A nanobody against a DUF86 domain-containing protein from Zunongwangia

The binder covers a patch where a short, proline-containing loop runs between helical stretches, with lysine, arginine and leucine side chains nearby. This surface belongs to a DUF86 domain-containing protein from unclassified Zunongwangia, and the binder is a nanobody (VHH). All structures and outcomes below are a model's predictions, untested in the laboratory.

Target sequence: MKNSLGYIQDMLEHISYIKDFLFDVSEEELSKNKEKEFAIIRSFEVIGEAGKKVDKHLKLKYPGIPWRKMAGFRDILIHDYDRVITEILWITATKELPPLKAQLLQIIEDES

Starting nanobody: EVQLVESGGGLVQAGGSLRLSCVASGIDIEDSMIAWYRQPPGNERDWVATIEDDDTADADSVKGRFTVSRDNAKNTLYLQMNSLEPEDTATYYCWDNEDNIWGQGTLVTVSS

Predicted complex (target, then binder):
Amino acid sequence: MKNSLGYIQDMLEHISYIKDFLFDVSEEELSKNKEKEFAIIRSFEVIGEAGKKVDKHLKLKYPGIPWRKMAGFRDILIHDYDRVITEILWITATKELPPLKAQLLQIIEDES
Amino acid sequence: EVQLVESGGGLVQAGGSLRLSCVASGIDIEDSMIAWYRQPPGNERDWVATIEDDDTADADSVKGRFTVSRDNAKNTLYLQMNSLEPEDTATYYCWDNEDNIWGQGTLVTVSS
């Protein structure tokens, strides 16, 4: 069974994938590339899924991470995908993932 | 509209005790992940303690001295601070994870 640090590493890996998928890509280019959109959606689903599996005690130590918001976003992507648009994917990837990455790296440093 | 209002700060001598309150409106504290942070003069905000449901966590710097609790009927979060030291001097804030809402803060000054 994977532990919480393993789930944190999965989140970091998929954040890295999204960064790679968007390398030198504009929002307009993303809107015209369904292959990239689906890949990014899948990586967001993994990020949310892994985040849900992190132990509650660890989540309480890092309350600045939006644990519930990530799970909620994953749920929208799976159960209400008609509401998913390129703009939401773009803003989440470009504005919300960088600070999340920094916080997750801090967990790895602190708890290793 | 979510609001958090801290109170109970003041001047206390080293070794003393103080209890801070955080009254919430617009959310039910029973259903929330709420945390205490502190900002020492001239420094960044540091995490102090978190509560969600009946589970709590606290920073190593305050372990054994500070206790977070809540009164669901009053929709109020508490921070009981014992064995206070001058380095505990800071403005103390409560913070709601889901809404990313901060209170105004309450100043605690611990004198030698």
């Amino acid at each position: 069974m994977k532990n919480s640090l393993g789930y944190i590493q999965d989140m970091l890996e998929h954040i890295s994938y999204i960064k790679d998928f968007l390398f030198d890509v504009s929002e307009e280019e993303l809107s015209k590339n369904k292959e990239k959109e689906f890949a990014i959606i899948r990586s967001f689903e993994v990020i949310g899924e892994a985040g849900k599996k992190v132990d509650k005690h660890l989540k309480l130590k890092y309350p600045g991470i939006p644990w519930r918001k990530m799970a909620g976003f994953r749920d929208i992507l799976i159960h209400d995908y008609d509401r998913v648009i390129t703009e939401i994917l773009w803003i989440t990837a470009t504005k919300e993932l960088p600070p999340l990455k920094a916080q997750l790296l801090q967990i790895i440093e602190d708890e290793s | 509209e979510v609001q958090l209002v801290e109170s109970g700060g003041g001047l206390v001598q080293a070794g003393g005790s103080l209890r801070l309150s955080c009254v919430a409106s617009g959310i039910d504290i029973e259903d929330s992940m709420i945390a205490w942070y502190r900002q020492p003069p001239g420094n960044e905000r540091d995490w102090v303690a978190t509560i969600e449901d009946d589970d709590t966590a606290d920073a190593d710097s305050v372990k054994g001295r500070f206790t977070v609790s809540r009164d669901n009927a009053k929709n109020t979060l508490y921070l009981q601070m014992n064995s206070l030291e001058p380095e505990d001097t800071a403005t103390y804030y409560c913070w709601d994870n889901e809404d990313n809402i901060w209170g105004q803060g309450t100043l605690v000054t611990v004198s030698s």

Residues are numbered sequentially along each chain, not by an antibody scheme. Every swap is in the binder, and each candidate is made from, and compared with, the best design so far.

1. What does D31L do in CDR1, where the aspartate's backbone hydrogen-bonds to target R68? The swap is predicted to be tolerated, with no real gain, and is not kept. Leucine makes the same bond, although binder T50 loses touch with target P63. A bond made by the main chain probably asks little of the side chain.

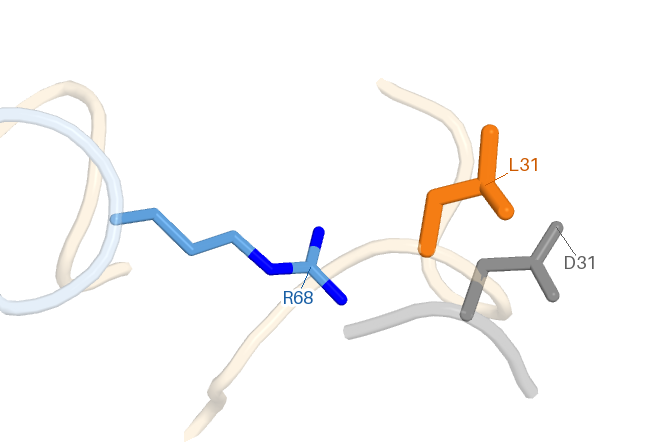
D31L beside target R68, with the old side chain in gray, the new one in orange and target residues in blue. Here and below, any dashes link polar atoms that lie close in one sampled model; only those that persist from model to model count as bonds in the text.

2. How does a small polar residue, D31S, fare at that same contact with target R68? Predicted binding is about unchanged, so D31 stays. Serine only grazes R68, which suggests that even the backbone bond contributes little.

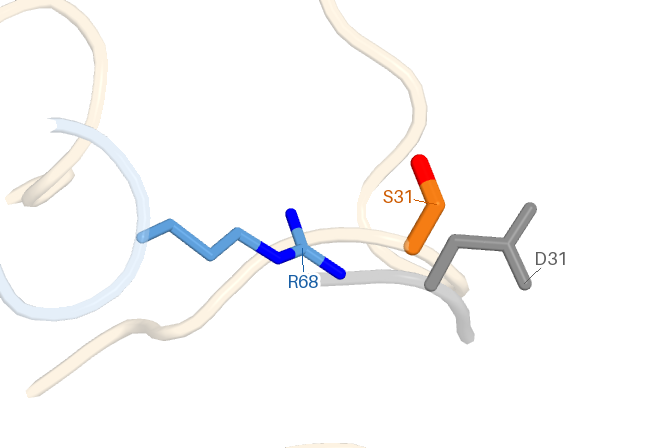
D31S near target R68.

3. What if D31S is paired with E52W in CDR2, where the glutamate lies against target K56 and forms salt bridges with K56 and R68? The pair is expected neither to help nor to hurt, and is set aside. This time S31 keeps the backbone bond to R68. W52 rests against target K56, K59 and R68 and makes a backbone hydrogen bond with K56, while binder T50 loses target P63. Contact with the long hydrocarbon stems of lysine and arginine may offset the missing salt bridges.

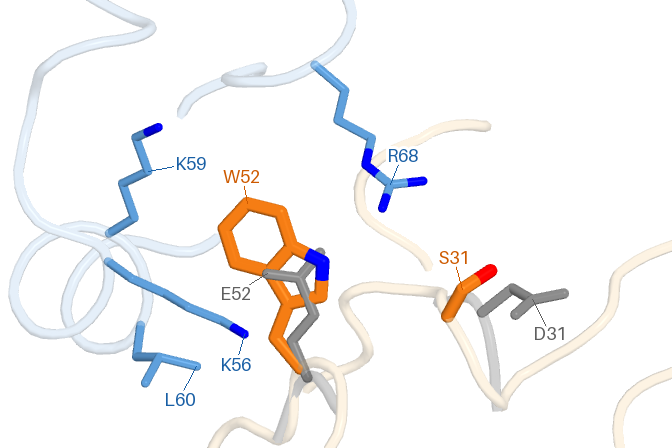
E52W and D31S with target K56, K59, L60 and R68.

4. Does D99P matter, given that this CDR3 aspartate has no lasting contact with the target? It is predicted to boost binding, and the candidate becomes the best design so far. Proline makes no lasting contact either, and neighboring binder E98 loses its salt bridge to target R68. The contacts do not explain the gain, which may arise indirectly through the shape of the loop.

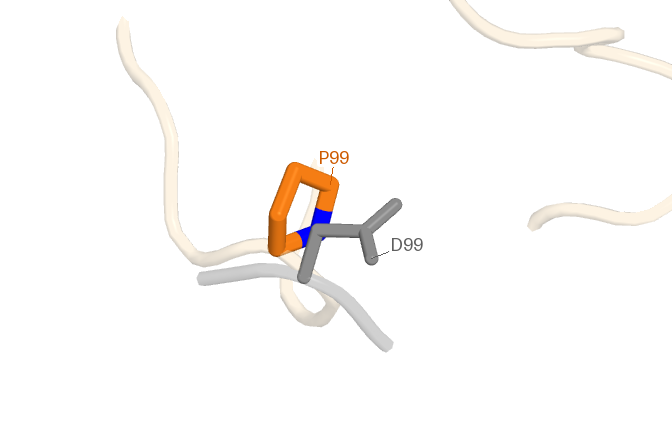
D99P, with no target residue near enough to be drawn.

5. In CDR2, D55 leans on target K56 and forms a salt bridge with it; what follows from D55Y? By the model, the candidate is about as likely to bind as before, and D55 is retained. Tyrosine still lies against K56 but cannot pair with its charge. That salt bridge seems dispensable, perhaps because other binder carboxylates also reach the lysine.

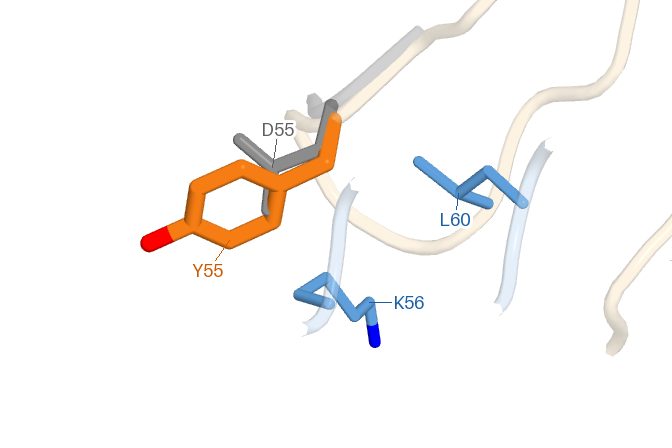
D55Y with target K56 and L60.

6. What happens with E52K and N97W, replacing the glutamate that pairs with target K56 and R68 and the CDR3 asparagine that hydrogen-bonds to the backbone of target P63 and I65? Together they are predicted to be very damaging, and both are dropped. The model finds no reliable placement for the binder. Lysine could be repelled by the positive surface, and tryptophan could crowd the target loop, but the blame cannot be divided.

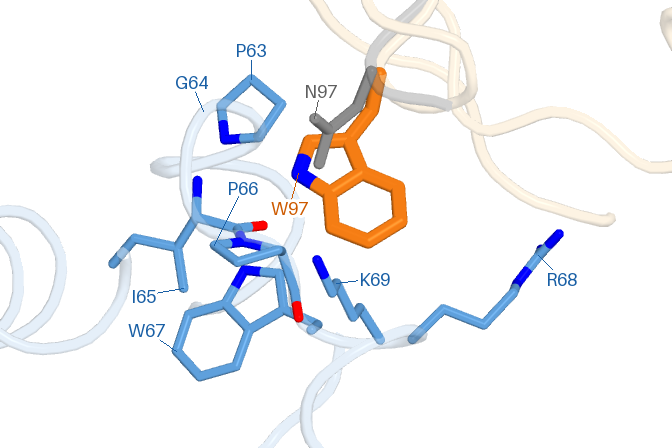
N97W, overlaid on the earlier design's pose, with target P63, G64, I65, P66, W67, R68 and K69.

7. Neither E30 in CDR1 nor N100 in CDR3 touches the target consistently, so what comes of E30D with N100Q? The pair is expected to help, and both swaps are carried forward. D30 stays out of contact, while Q100 hydrogen-bonds to the backbone of target G64. Binder M33 also gains contact with target W67, and binder W95 bonds to the backbone of target P63. Glutamine's extra reach is a plausible cause, though neither swap is tested alone.

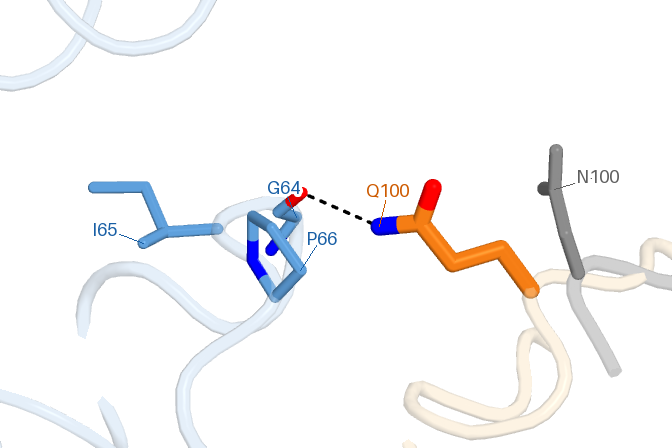
N100Q with target G64, I65 and P66.

8. How does D55N compare, replacing the aspartate that lies against target K56, and pairs with its charge, by an amide of similar size? It is predicted to be tolerated without advantage, and is not adopted. Asparagine keeps the contact with K56 and loses the salt bridge. As with tyrosine, the charge here appears optional.

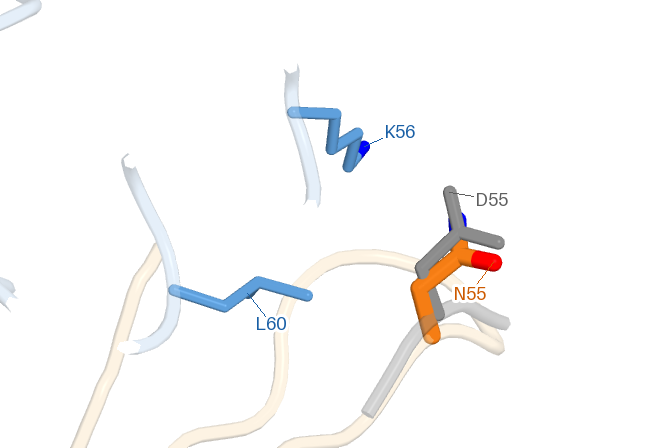
D55N with target K56 and L60.

9. T50 in CDR2 hydrogen-bonds to the backbone of target L60 and nestles against L60 and P63; what is the effect of T50I? Predicted binding stays about level, and threonine remains. The binder settles differently, however, with I50 touching only L60. Binder Y37 now contacts L60 and bonds to its backbone, and binder D31 forms a salt bridge with target R68. Meanwhile binder M33 and A35 lose target P63, and binder W47 loses target K61. The new contacts seem to compensate for the old.

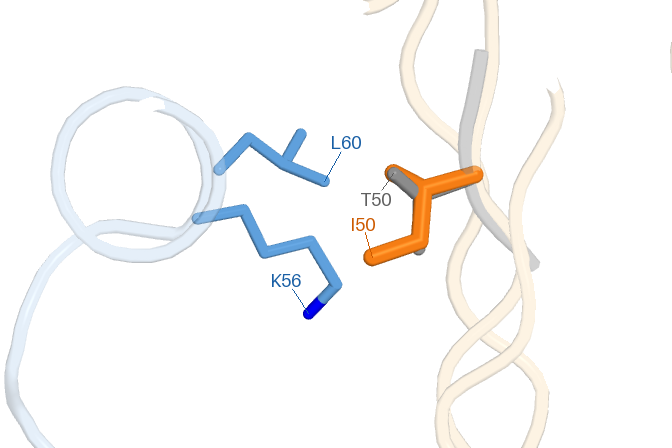
T50I with target K56 and L60, the old binder overlaid on the new pose.

10. What about E52L, which puts a hydrophobic side chain in place of the glutamate paired with target K56 and R68? The model makes this candidate more likely to bind, and it takes over as the best design so far. Leucine lies against K56, with both salt bridges gone. A carboxylate is costly to strip of water, so a moderately sized nonpolar group may suit the lysine's stem better. Tryptophan, tried alongside D31S, brought no such gain.

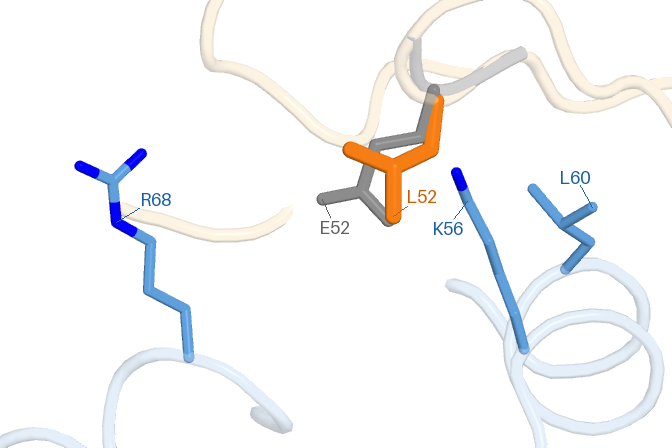
E52L with target K56, L60 and R68.

11. What results from T50A, which shortens the threonine that touches target L60 and P63 and bonds to the L60 backbone? It is predicted to diminish binding sharply, and is discarded. Alanine still touches both residues, and binder L52 now reaches L60, but the hydrogen bond is gone. Isoleucine also lacked that bond and was tolerated in a rearranged interface, so the likely cost is losing the hydroxyl and the bulk together.

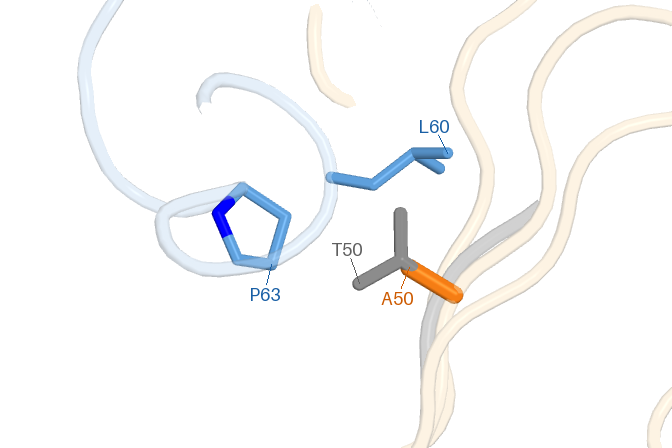
T50A with target L60 and P63.

12. How does the binder respond to A35P in CDR1 with T50S, when both original residues touch target P63 and T50 also touches and bonds to target L60? The combination is expected to hurt badly, and neither swap is kept. P35 still meets P63, while S50 keeps its hold on L60 but loses P63. Binder L52 gains target L60 and binder N97 gains target P66. However, binder M33 leaves target W67, and binder Y37 and W95 lose their bonds to the backbone of target G64 and P63, respectively. Proline may distort its strand, or threonine's methyl group may be missed.

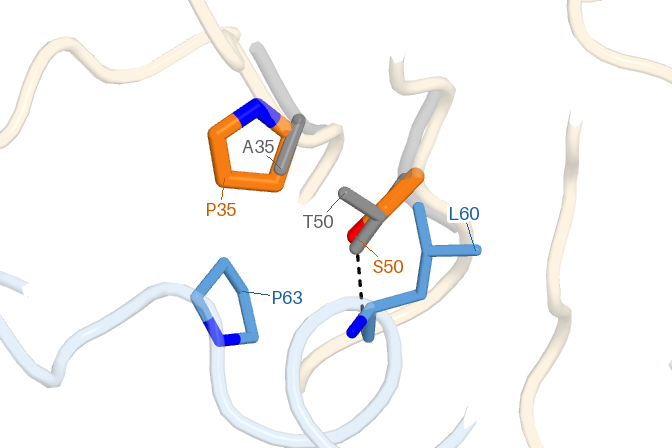
T50S and A35P with target L60 and P63.

13. L52 rests against target K56, and Q100 bonds to the backbone of target G64; what do L52I and Q100R do together? The candidate is far less likely to bind, by the model, so L52 and Q100 stay. I52 touches target K56, K59 and L60, and R100 keeps the G64 bond while reaching target P66. Binder M33 loses target K59. These contacts do not readily explain so large a drop, though added positive charge near a positive surface could contribute.

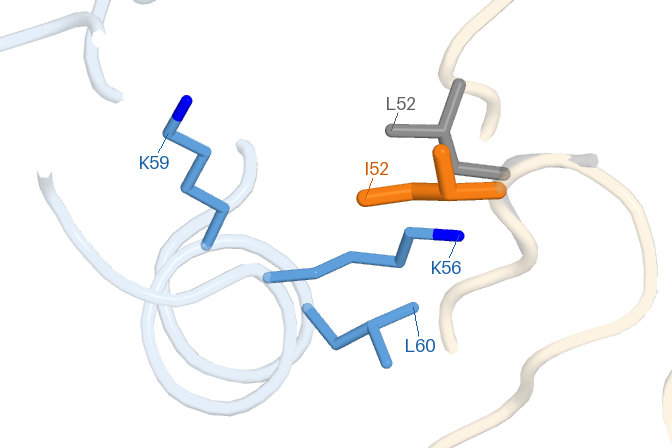
L52I with target K56, K59 and L60.

14. What does an aromatic ring, T50F, do in place of the threonine that sits against target L60 and P63 and bonds to the L60 backbone? The swap is predicted to be severely damaging, and is left behind. No trustworthy arrangement of the complex emerges. The ring is probably too large for a space that accepts isoleucine only with rearrangement.

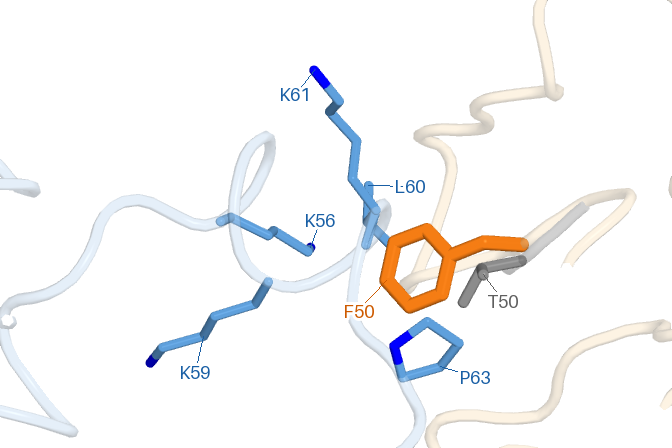
T50F, overlaid on the earlier design's pose, with target K56, K59, L60, K61 and P63.

15. In CDR2, D53 forms a salt bridge with target K56, while N97 bonds to the backbone of target P63 and I65; how do D53E and N97H fare? They are predicted to diminish binding greatly, and are not carried forward. E53 keeps the salt bridge. H97 bonds to the backbone of target P63 and W67, rather than I65, and lies against target P66 and W67. Binder M33 loses W67, and binder W95 loses its P63 bond. Histidine may unsettle its neighbors, although D53E cannot be cleared.

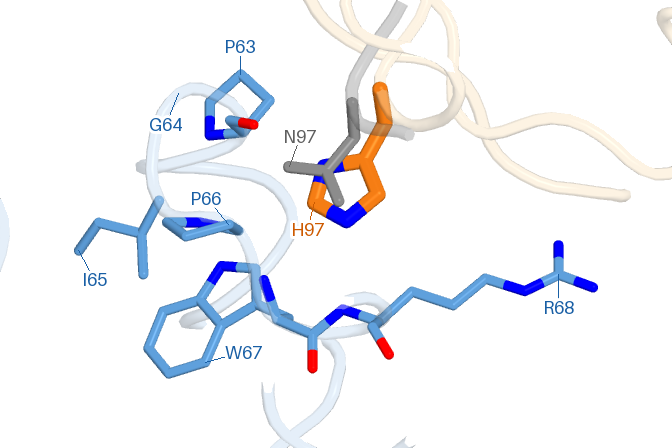
N97H with target P63, G64, I65, P66, W67 and R68.

16. What is the result of D54E in CDR2 with P99E, at positions that have no persistent target contact? Little change in binding is expected, and the best design so far stands. Neither glutamate engages the target steadily. Binder E98 regains its salt bridge to target R68, while binder Q100 loses its bond to target G64. These changes may cancel, and proline does not appear indispensable in this setting.

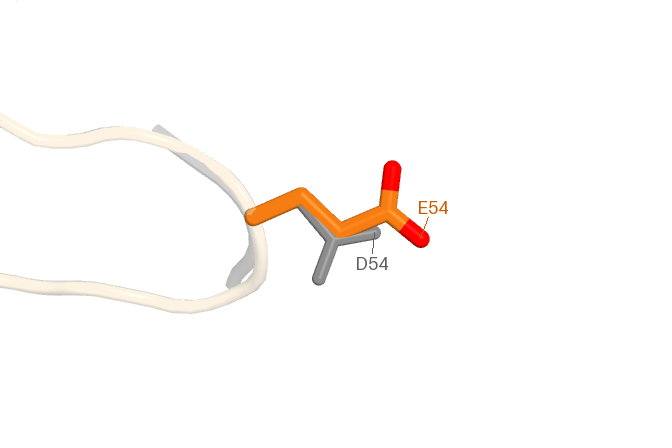
D54E, with no target residue close enough to be shown.

17. Does T56S make a difference in CDR2, where the threonine only brushes target L60? It is predicted to be tolerated but no better, so T56 stays. Serine's contact with L60 is just as faint, suggesting that a methyml group at this edge of the interface matters little.

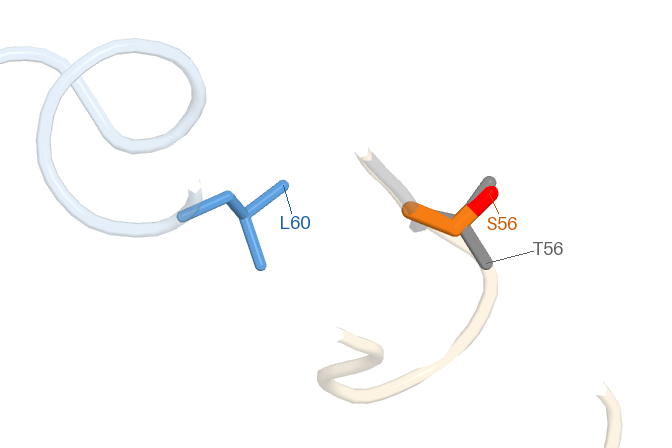
T56S near target L60.

18. M33 in CDR1 spans target K59, L60, P63 and W67, and T50 touches L60 and P63 and bonds to the L60 backbone; what follows from M33V with T50F? The pair is expected to hurt severely, and is rejected. The model cannot place the binder with any certainty. Valine lacks methionine's reach, but T50F alone already has this effect, so the cost of M33V is unknown.

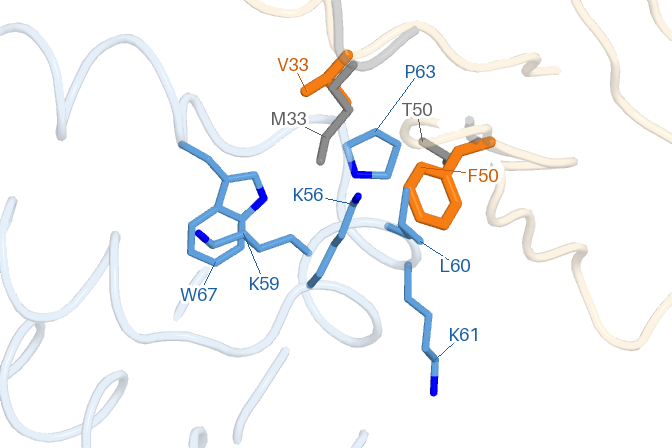
M33V and T50F, overlaid on the earlier design's pose, with target K56, K59, L60, K61, P63 and W67.

The best design overall is candidate 10, carrying E30D, E52L, D99P and N100Q. It is predicted to be far more likely to bind than the starting nanobody, and the model is confident of its interface.

Final nanobody: EVQLVESGGGLVQAGGSLRLSCVASGIDIDDSMIAWYRQPPGNERDWVATILDDDTADADSVKGRFTVSRDNAKNTLYLQMNSLEPEDTATYYCWDNEPQIWGQGTLVTVSS

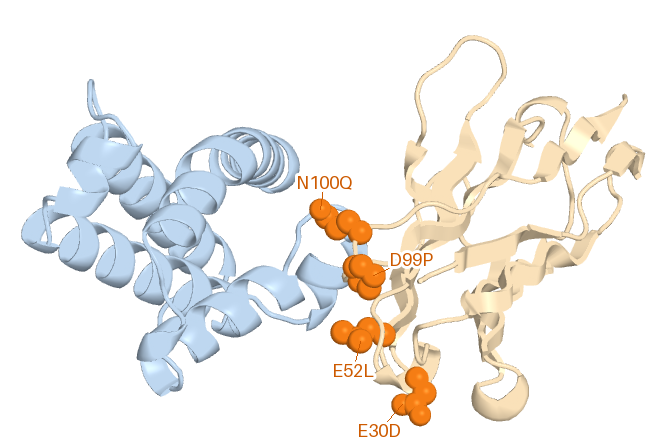
The whole final complex, with the target in pale blue, the binder in pale orange and the side chains that differ from the start as orange spheres.

What does this target want from a binder? The predictions favor a close fit around target L60 and P63. Binder M33, A35, Y37, W47, T50 and W95 surround P63, and binder A57 adds contact with L60, though most of these positions are never varied alone. Position 50 does best with threonine's hydroxyl and compact branched shape. Isoleucine is tolerated with a rearrangement, while alanine and phenylalanine should be avoided.

The predictions also favor polar groups that reach the exposed backbone from target P63 to I65, as binder Y37, W95, N97 and Q100 do. Both candidates with a ring at position 97 are predicted to bind far worse, as are those with a positive charge at 52 or 100 or a proline at 35, but each carries a second swap.

Beside target K56, the favored arrangement is leucine at binder position 52, with D53 and D55 supplying salt bridges, the latter apparently optional. Binder positions 31, 55 and 56 accept the swaps tried without predicted gain. Although the surface is positively charged, the predictions favor a snug fit and backbone hydrogen bonds over keeping every salt bridge.